Fitting an antibody to a phage tail assembly protein

How does an antibody hold a surface that mixes threonine hydroxyls, nonpolar side chains and charges of both signs? Polar groups need new partners when binding strips away their water, while nonpolar ones need a close fit. That is the problem posed by this site on a phage tail assembly protein from an unclassified Sphingomonas.

The target sequence, possibly one domain of the protein: MKTTTFTLQSAISAASTIVHEAGTVIIIRQPKAGELRGLSTNPLIQGDYTALETLAPRITQPRLEKQHIAEMDPADLTQLHLEVLDFLLPSAAKQALSPTE

The starting antibody Fv: VH: DVQLQESGPSLVKPSQTLSLTCSVTGDDITNDVWSWIRKFPGNRLEYMGYVNYKTPPYYNPSLKSRISITRDTSKNQYYLDLNSVTTEDTATYYCANFDLDYWGQGTLVTVSA VL: DIVLTQSPATLSVTPGNSVSLSCRASQSVSDDLHWYQQKSHESPRLLIKFADELQSGIPSRFSGSGSGTDFTLSINSVETEDFGMYFCQQDYGQPITFGGGTKLEIK

All structures and binding effects here are computed predictions, not experimental results. Antibody residues carry a VH or VL label, unlabelled residues belong to the target, and numbering runs sequentially along each chain. Each design is made from and compared with the best so far, called the reference.

The first change is VH F98->L in CDR-H3, where the phenylalanine rests against I27 and Q61. The design is predicted to bind more weakly. It yields no reliable pose, but leucine may cover this patch less fully than a flat ring.

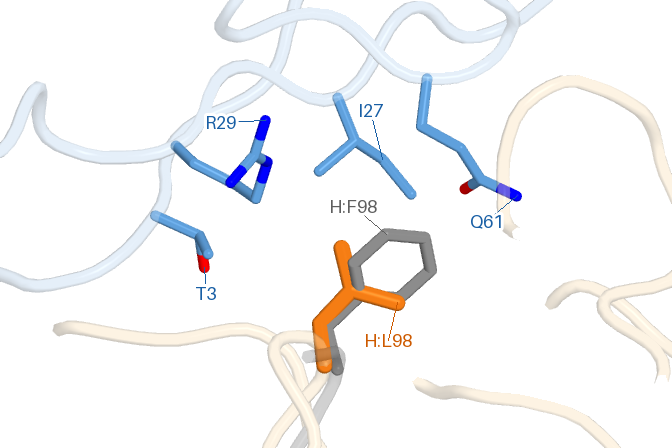
VH F98->L, with the old side chain in gray, the new one in orange, and target residues T3, I27, R29 and Q61 in blue. In every panel, a dashed line is a polar contact in that particular model; only those that persist from model to model count as bonds in the text.

Next, VH K54->N comes with VH Y102->M. The lysine hydrogen-bonds to T4 and forms a salt bridge with E83, while the tyrosine grazes M1. Predicted binding is weaker, and the pose is uncertain. Losing the charge pair is a plausible cause, though the two changes cannot be separated.

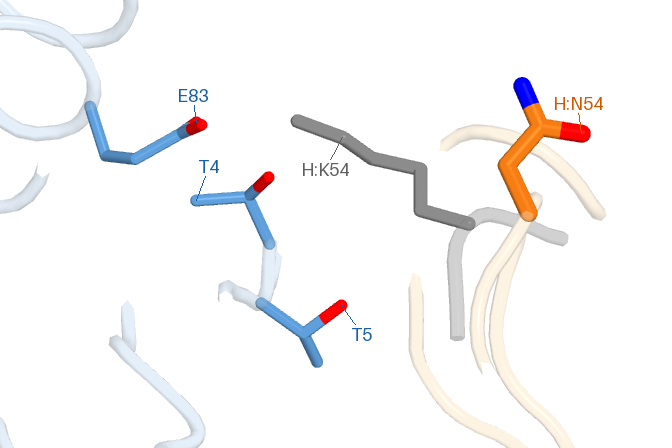
VH K54->N overlaid on the reference pose, near T4, T5 and E83.

VH D32->L replaces a CDR-H1 aspartate that hydrogen-bonds to T3. This design is also predicted to bind more weakly. Its contacts are unresolved, but a leucine side chain cannot accept that bond, which may explain the loss.

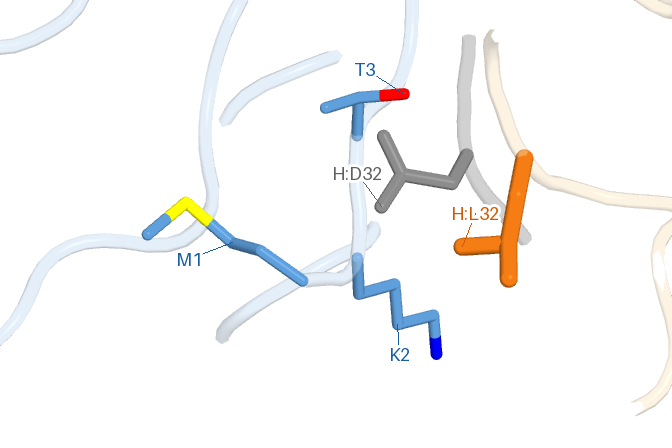
VH D32->L beside M1, K2 and T3.

In CDR-L3, VL Q94->K alters a glutamine with no consistent target contact. The design is predicted to bind more tightly and becomes the reference. The lysine only brushes V25 and Q61, and the salt bridge from VL D31 to R63 disappears, so the contacts do not explain the gain.

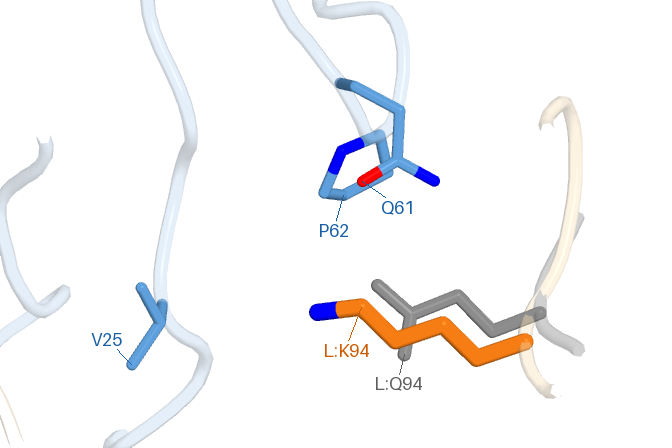
VL Q94->K near V25, Q61 and P62.

With VL K94 carried forward, VH D32->P revisits the aspartate that bonds to T3. Binding is predicted to be much weaker, and no dependable pose emerges. Proline lacks the carboxylate and restricts the backbone, so it may also distort the loop.

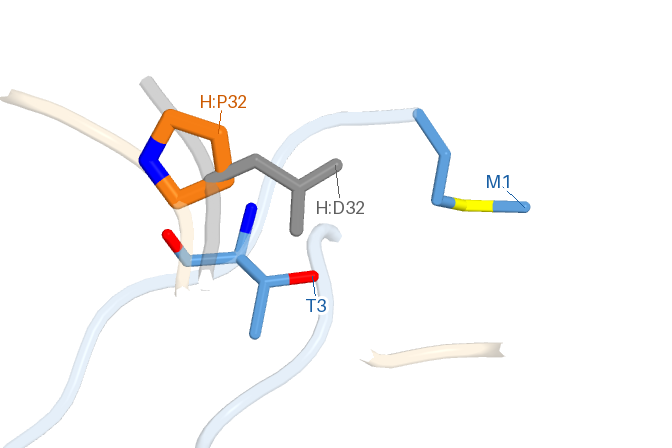
VH D32->P overlaid on the reference pose, beside M1 and T3.

Another design combines VH Y53->W, at a position without a regular target partner, and VH F98->L, at the ring against I27 and Q61. The pair is predicted to bind much more weakly. Without a trustworthy pose, this design alone cannot show what each change contributes.

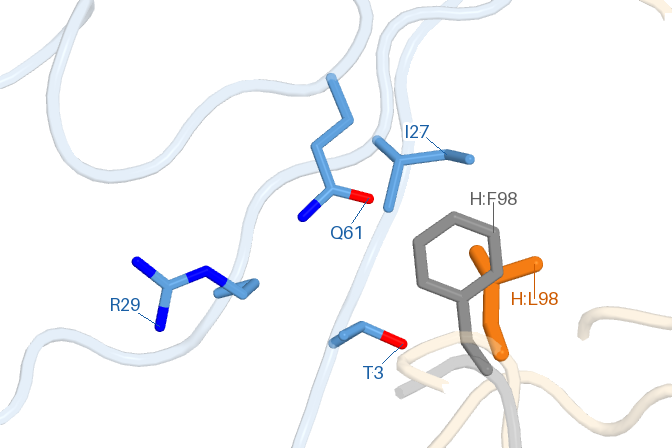
VH F98->L among T3, I27, R29 and Q61.

VH D32->I puts a branched, nonpolar side chain in place of the hydrogen-bond partner of T3. Predicted binding falls sharply, leaving the pose unsettled. Leucine, proline and isoleucine differ in shape but all lack a polar side chain, which suggests that the aspartate's hydrogen bonding matters.

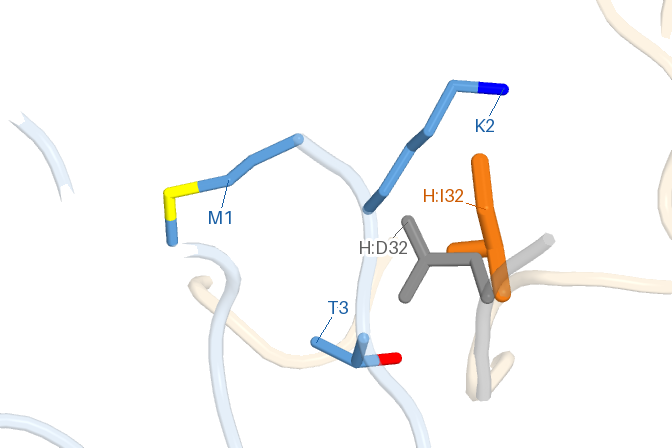
VH D32->I next to M1, K2 and T3.

VH F98->L is now made alone on the current reference, again replacing the ring that meets I27 and Q61. The design is predicted to bind much more weakly. No clear pose results, but this change evidently suffices for a large loss without the tryptophan at VH 53.

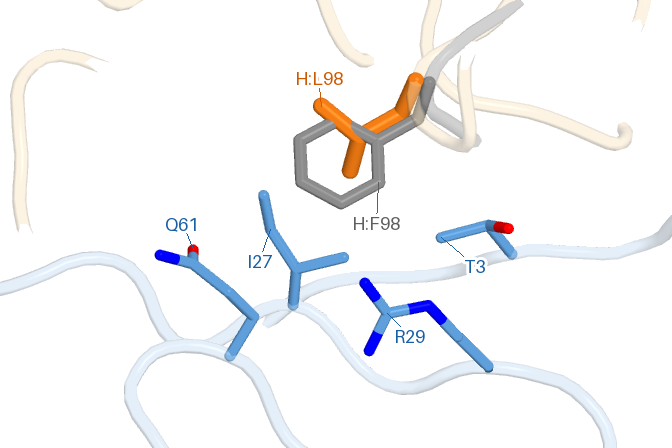
VH F98->L overlaid on the reference pose, with T3, I27, R29 and Q61.

VH Y50->F removes the hydroxyl from a CDR-H2 ring lying against I27. The model predicts weaker binding. Phenylalanine touches both V25 and I27, and VL K94 gains a hydrogen bond to the V25 backbone, so the contacts leave the loss unexplained.

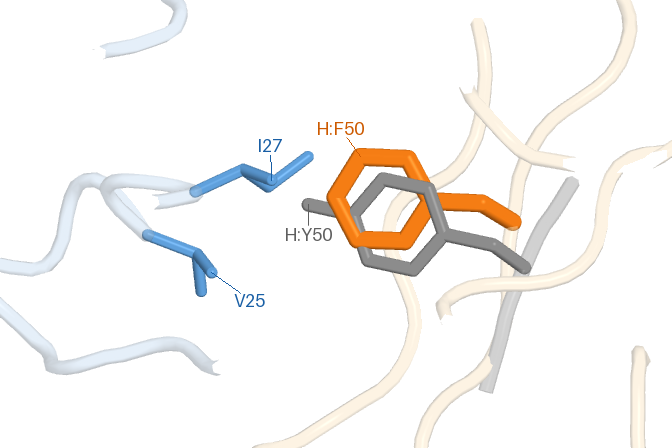
VH Y50->F beside V25 and I27.

In CDR-L2, VL F50->D swaps a ring that skims R29 for an acid. This design is predicted to bind more weakly. The aspartate finds no lasting partner, although VH D27 gains a salt bridge to K2 and CDR-H1 adds hydrogen bonds to T3. Simply placing an acid near an arginine appears insufficient to pair them.

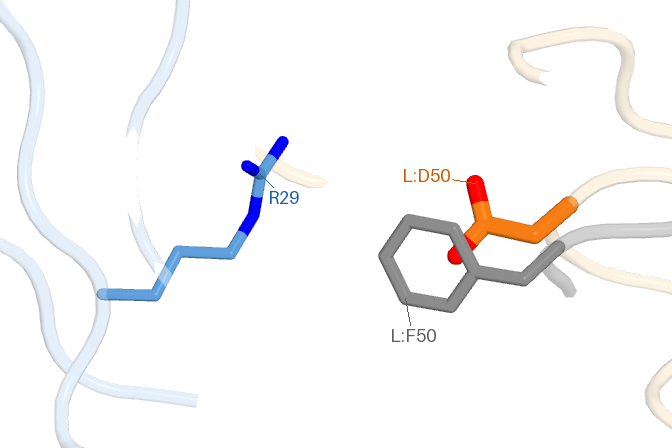
VL F50->D near R29.

VH F98->Y adds a hydroxyl to the ring against I27 and Q61, while VL D32->L removes an aspartate paired with R63. Together they are predicted to bind much more weakly, with no reliable pose. A poorly accommodated hydroxyl, the missing salt bridge or both could be responsible.

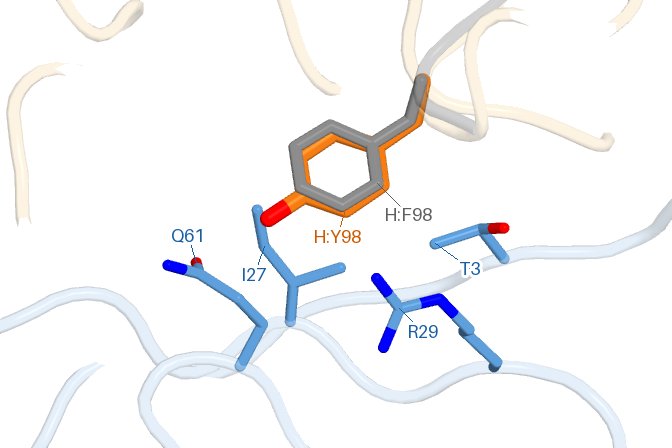
VH F98->Y overlaid on the reference pose, among T3, I27, R29 and Q61.

VH D99->G removes a CDR-H3 side chain that lies against R29 and forms a salt bridge with it. Weaker binding is predicted. Glycine only grazes M1, contacts along the target's first residues rearrange, and VH F98 loses touch with Q61. The salt bridge may therefore help position the loop as well as supply attraction.

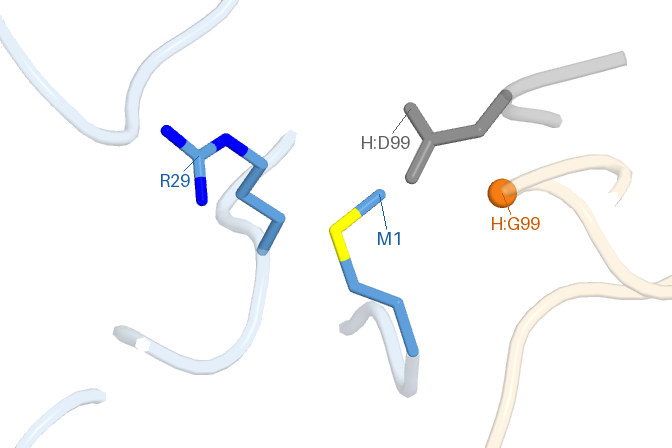
VH D99->G with M1 and R29.

VH T55->Y enlarges a CDR-H2 threonine that hydrogen-bonds to T5 and nestles against T5, F6 and V25. The design is predicted to bind far more weakly. Its pose is uncertain, but tyrosine is probably too large for this space.

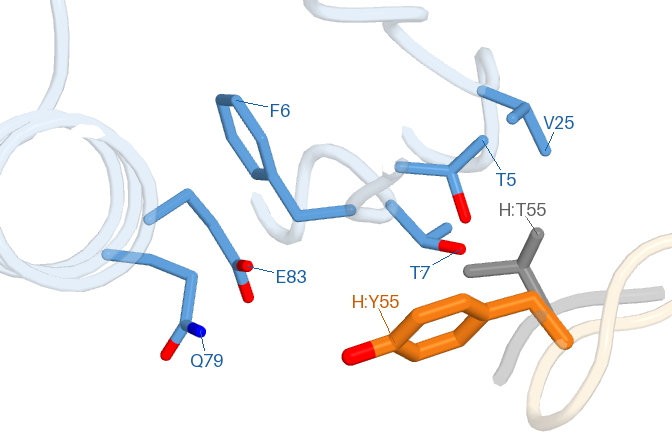
VH T55->Y overlaid on the reference pose, near T5, F6, T7, V25, Q79 and E83.

Nearby, VH N52->F replaces an asparagine that also touches and hydrogen-bonds to T5. Modelled binding is much weaker, and new contacts cannot be assigned. The ring likely crowds the strand while offering it no polar partner.

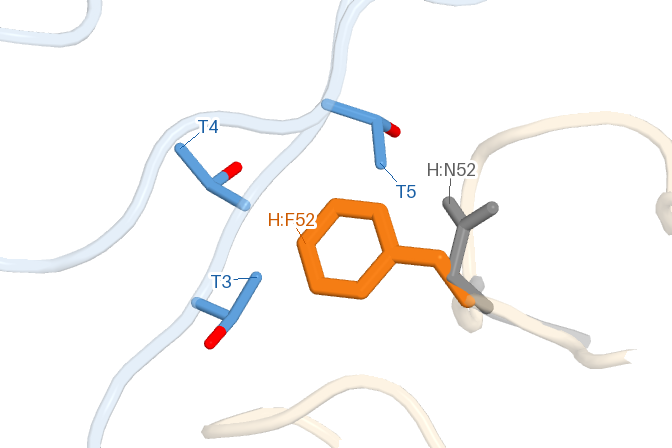
VH N52->F overlaid on the reference pose, along T3, T4 and T5.

VL F50->K and VL E53->R come together in CDR-L2, where the phenylalanine skims R29 and the glutamate has no stable contact. The design is predicted to bind much more tightly, and both changes enter the reference. VL R53 just reaches E35, while VL K50 sits near the like-charged R63. Elsewhere, VH F98 adds contact with R29, and VH V33 shifts its packing from T3 toward I27 as its backbone bonds to T3. Attraction to E35 or better overall seating may contribute, but neither change can be credited alone.

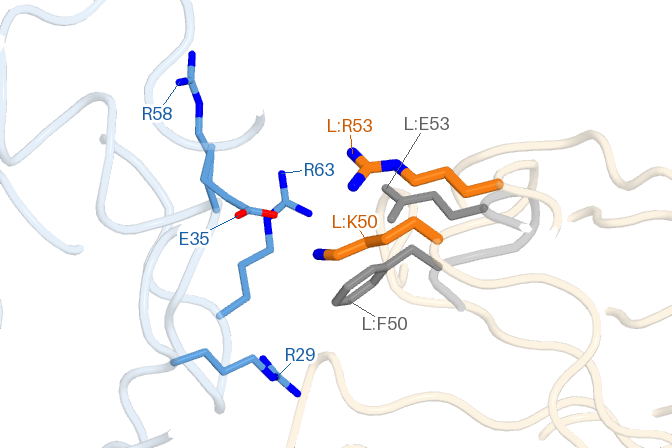
VL F50->K and VL E53->R with R29, E35, R58 and R63.

On this reference, VH V33->F is paired with VL S30->F. The valine touches I27 and bonds to T3 through its backbone, and the serine touches and hydrogen-bonds to R63. The prediction is much weaker binding. VH F33 meets T3, T5 and I27, and VL F30 meets E65, but VH N52 and VH T55 lose their hydrogen bonds to T5. The new contacts, including a bond from VH Y53 to T4, seem a poor trade for that polar network.

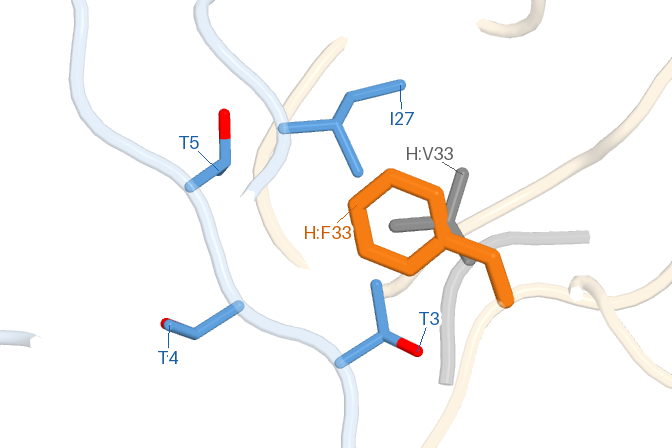
VH V33->F beside T3, T4, T5 and I27.

VL K94->N shortens a side chain that by now bonds to the V25 backbone and lies against Q61 and P62. This design is predicted to bind more tightly and becomes the reference. Asparagine hydrogen-bonds to Q61 and VH Y50 gains contact with V25, although VL K49 now sits near the like-charged R29. A short amide may suit Q61 better than either lysine or the original, longer glutamine.

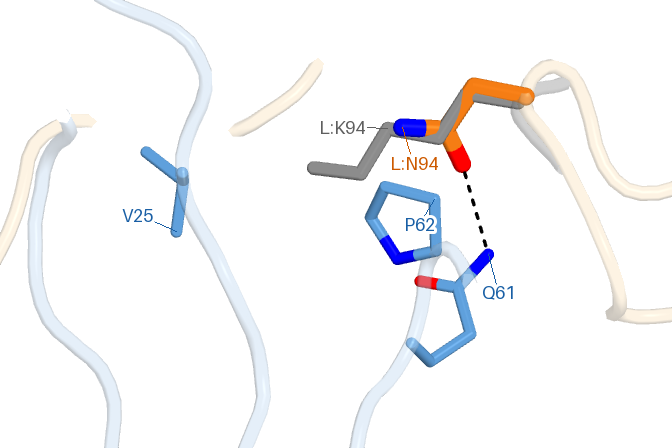
VL K94->N near V25, Q61 and P62.

VH K54->L replaces the lysine that engages T4 and E83. The design is predicted to bind more weakly, and leucine makes no persistent contact. Together with the earlier design containing asparagine here, this suggests that a long, positive side chain suits the position.

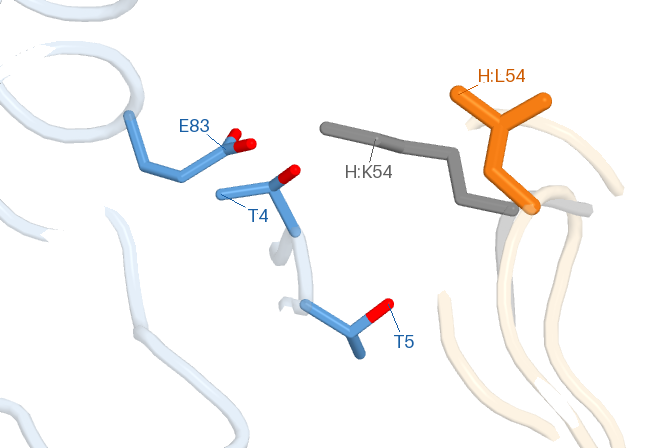
VH K54->L near T4, T5 and E83.

The best design overall carries VL F50->K, VL E53->R and VL Q94->N, and is predicted to bind much more tightly than the start. In its confidently modelled interface, VL R53 forms a salt bridge with E35.

Its sequence: VH: DVQLQESGPSLVKPSQTLSLTCSVTGDDITNDVWSWIRKFPGNRLEYMGYVNYKTPPYYNPSLKSRISITRDTSKNQYYLDLNSVTTEDTATYYCANFDLDYWGQGTLVTVSA VL: DIVLTQSPATLSVTPGNSVSLSCRASQSVSDDLHWYQQKSHESPRLLIKKADRLQSGIPSRFSGSGSGTDFTLSINSVETEDFGMYFCQQDYGNPITFGGGTKLEIK

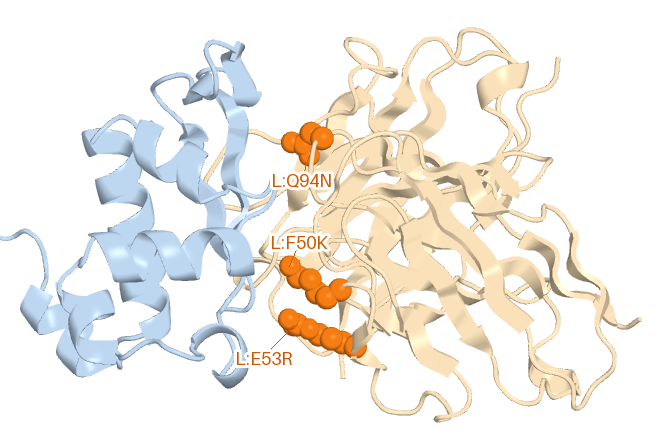
The final complex, with the target in pale blue, the antibody in pale orange and the side chains that differ from the start as orange spheres.

For this target, the predictions favor compact polar partners along the threonine strand: VH D32 for T3, and VH N52 and VH T55 for T5, with a small VH V33 alongside. They favor aromatic rings around I27, specifically tyrosine at VH 50 and phenylalanine at VH 98, and a short amide at VL 94 for Q61. Charge pairs surround this core, with VH K54 meeting E83, VH D99 and VL D91 meeting R29, and VL D31 and VL D32 meeting R63. The basic combination of VL K50 and VL R53 is favored as a pair, with the arginine reaching E35.

The same predictions argue against putting bulky rings in place of the small residues along the strand, replacing hydrogen-bond or salt-bridge partners with nonpolar side chains, and assuming that a similar hydrophobic residue can stand in for either ring at I27.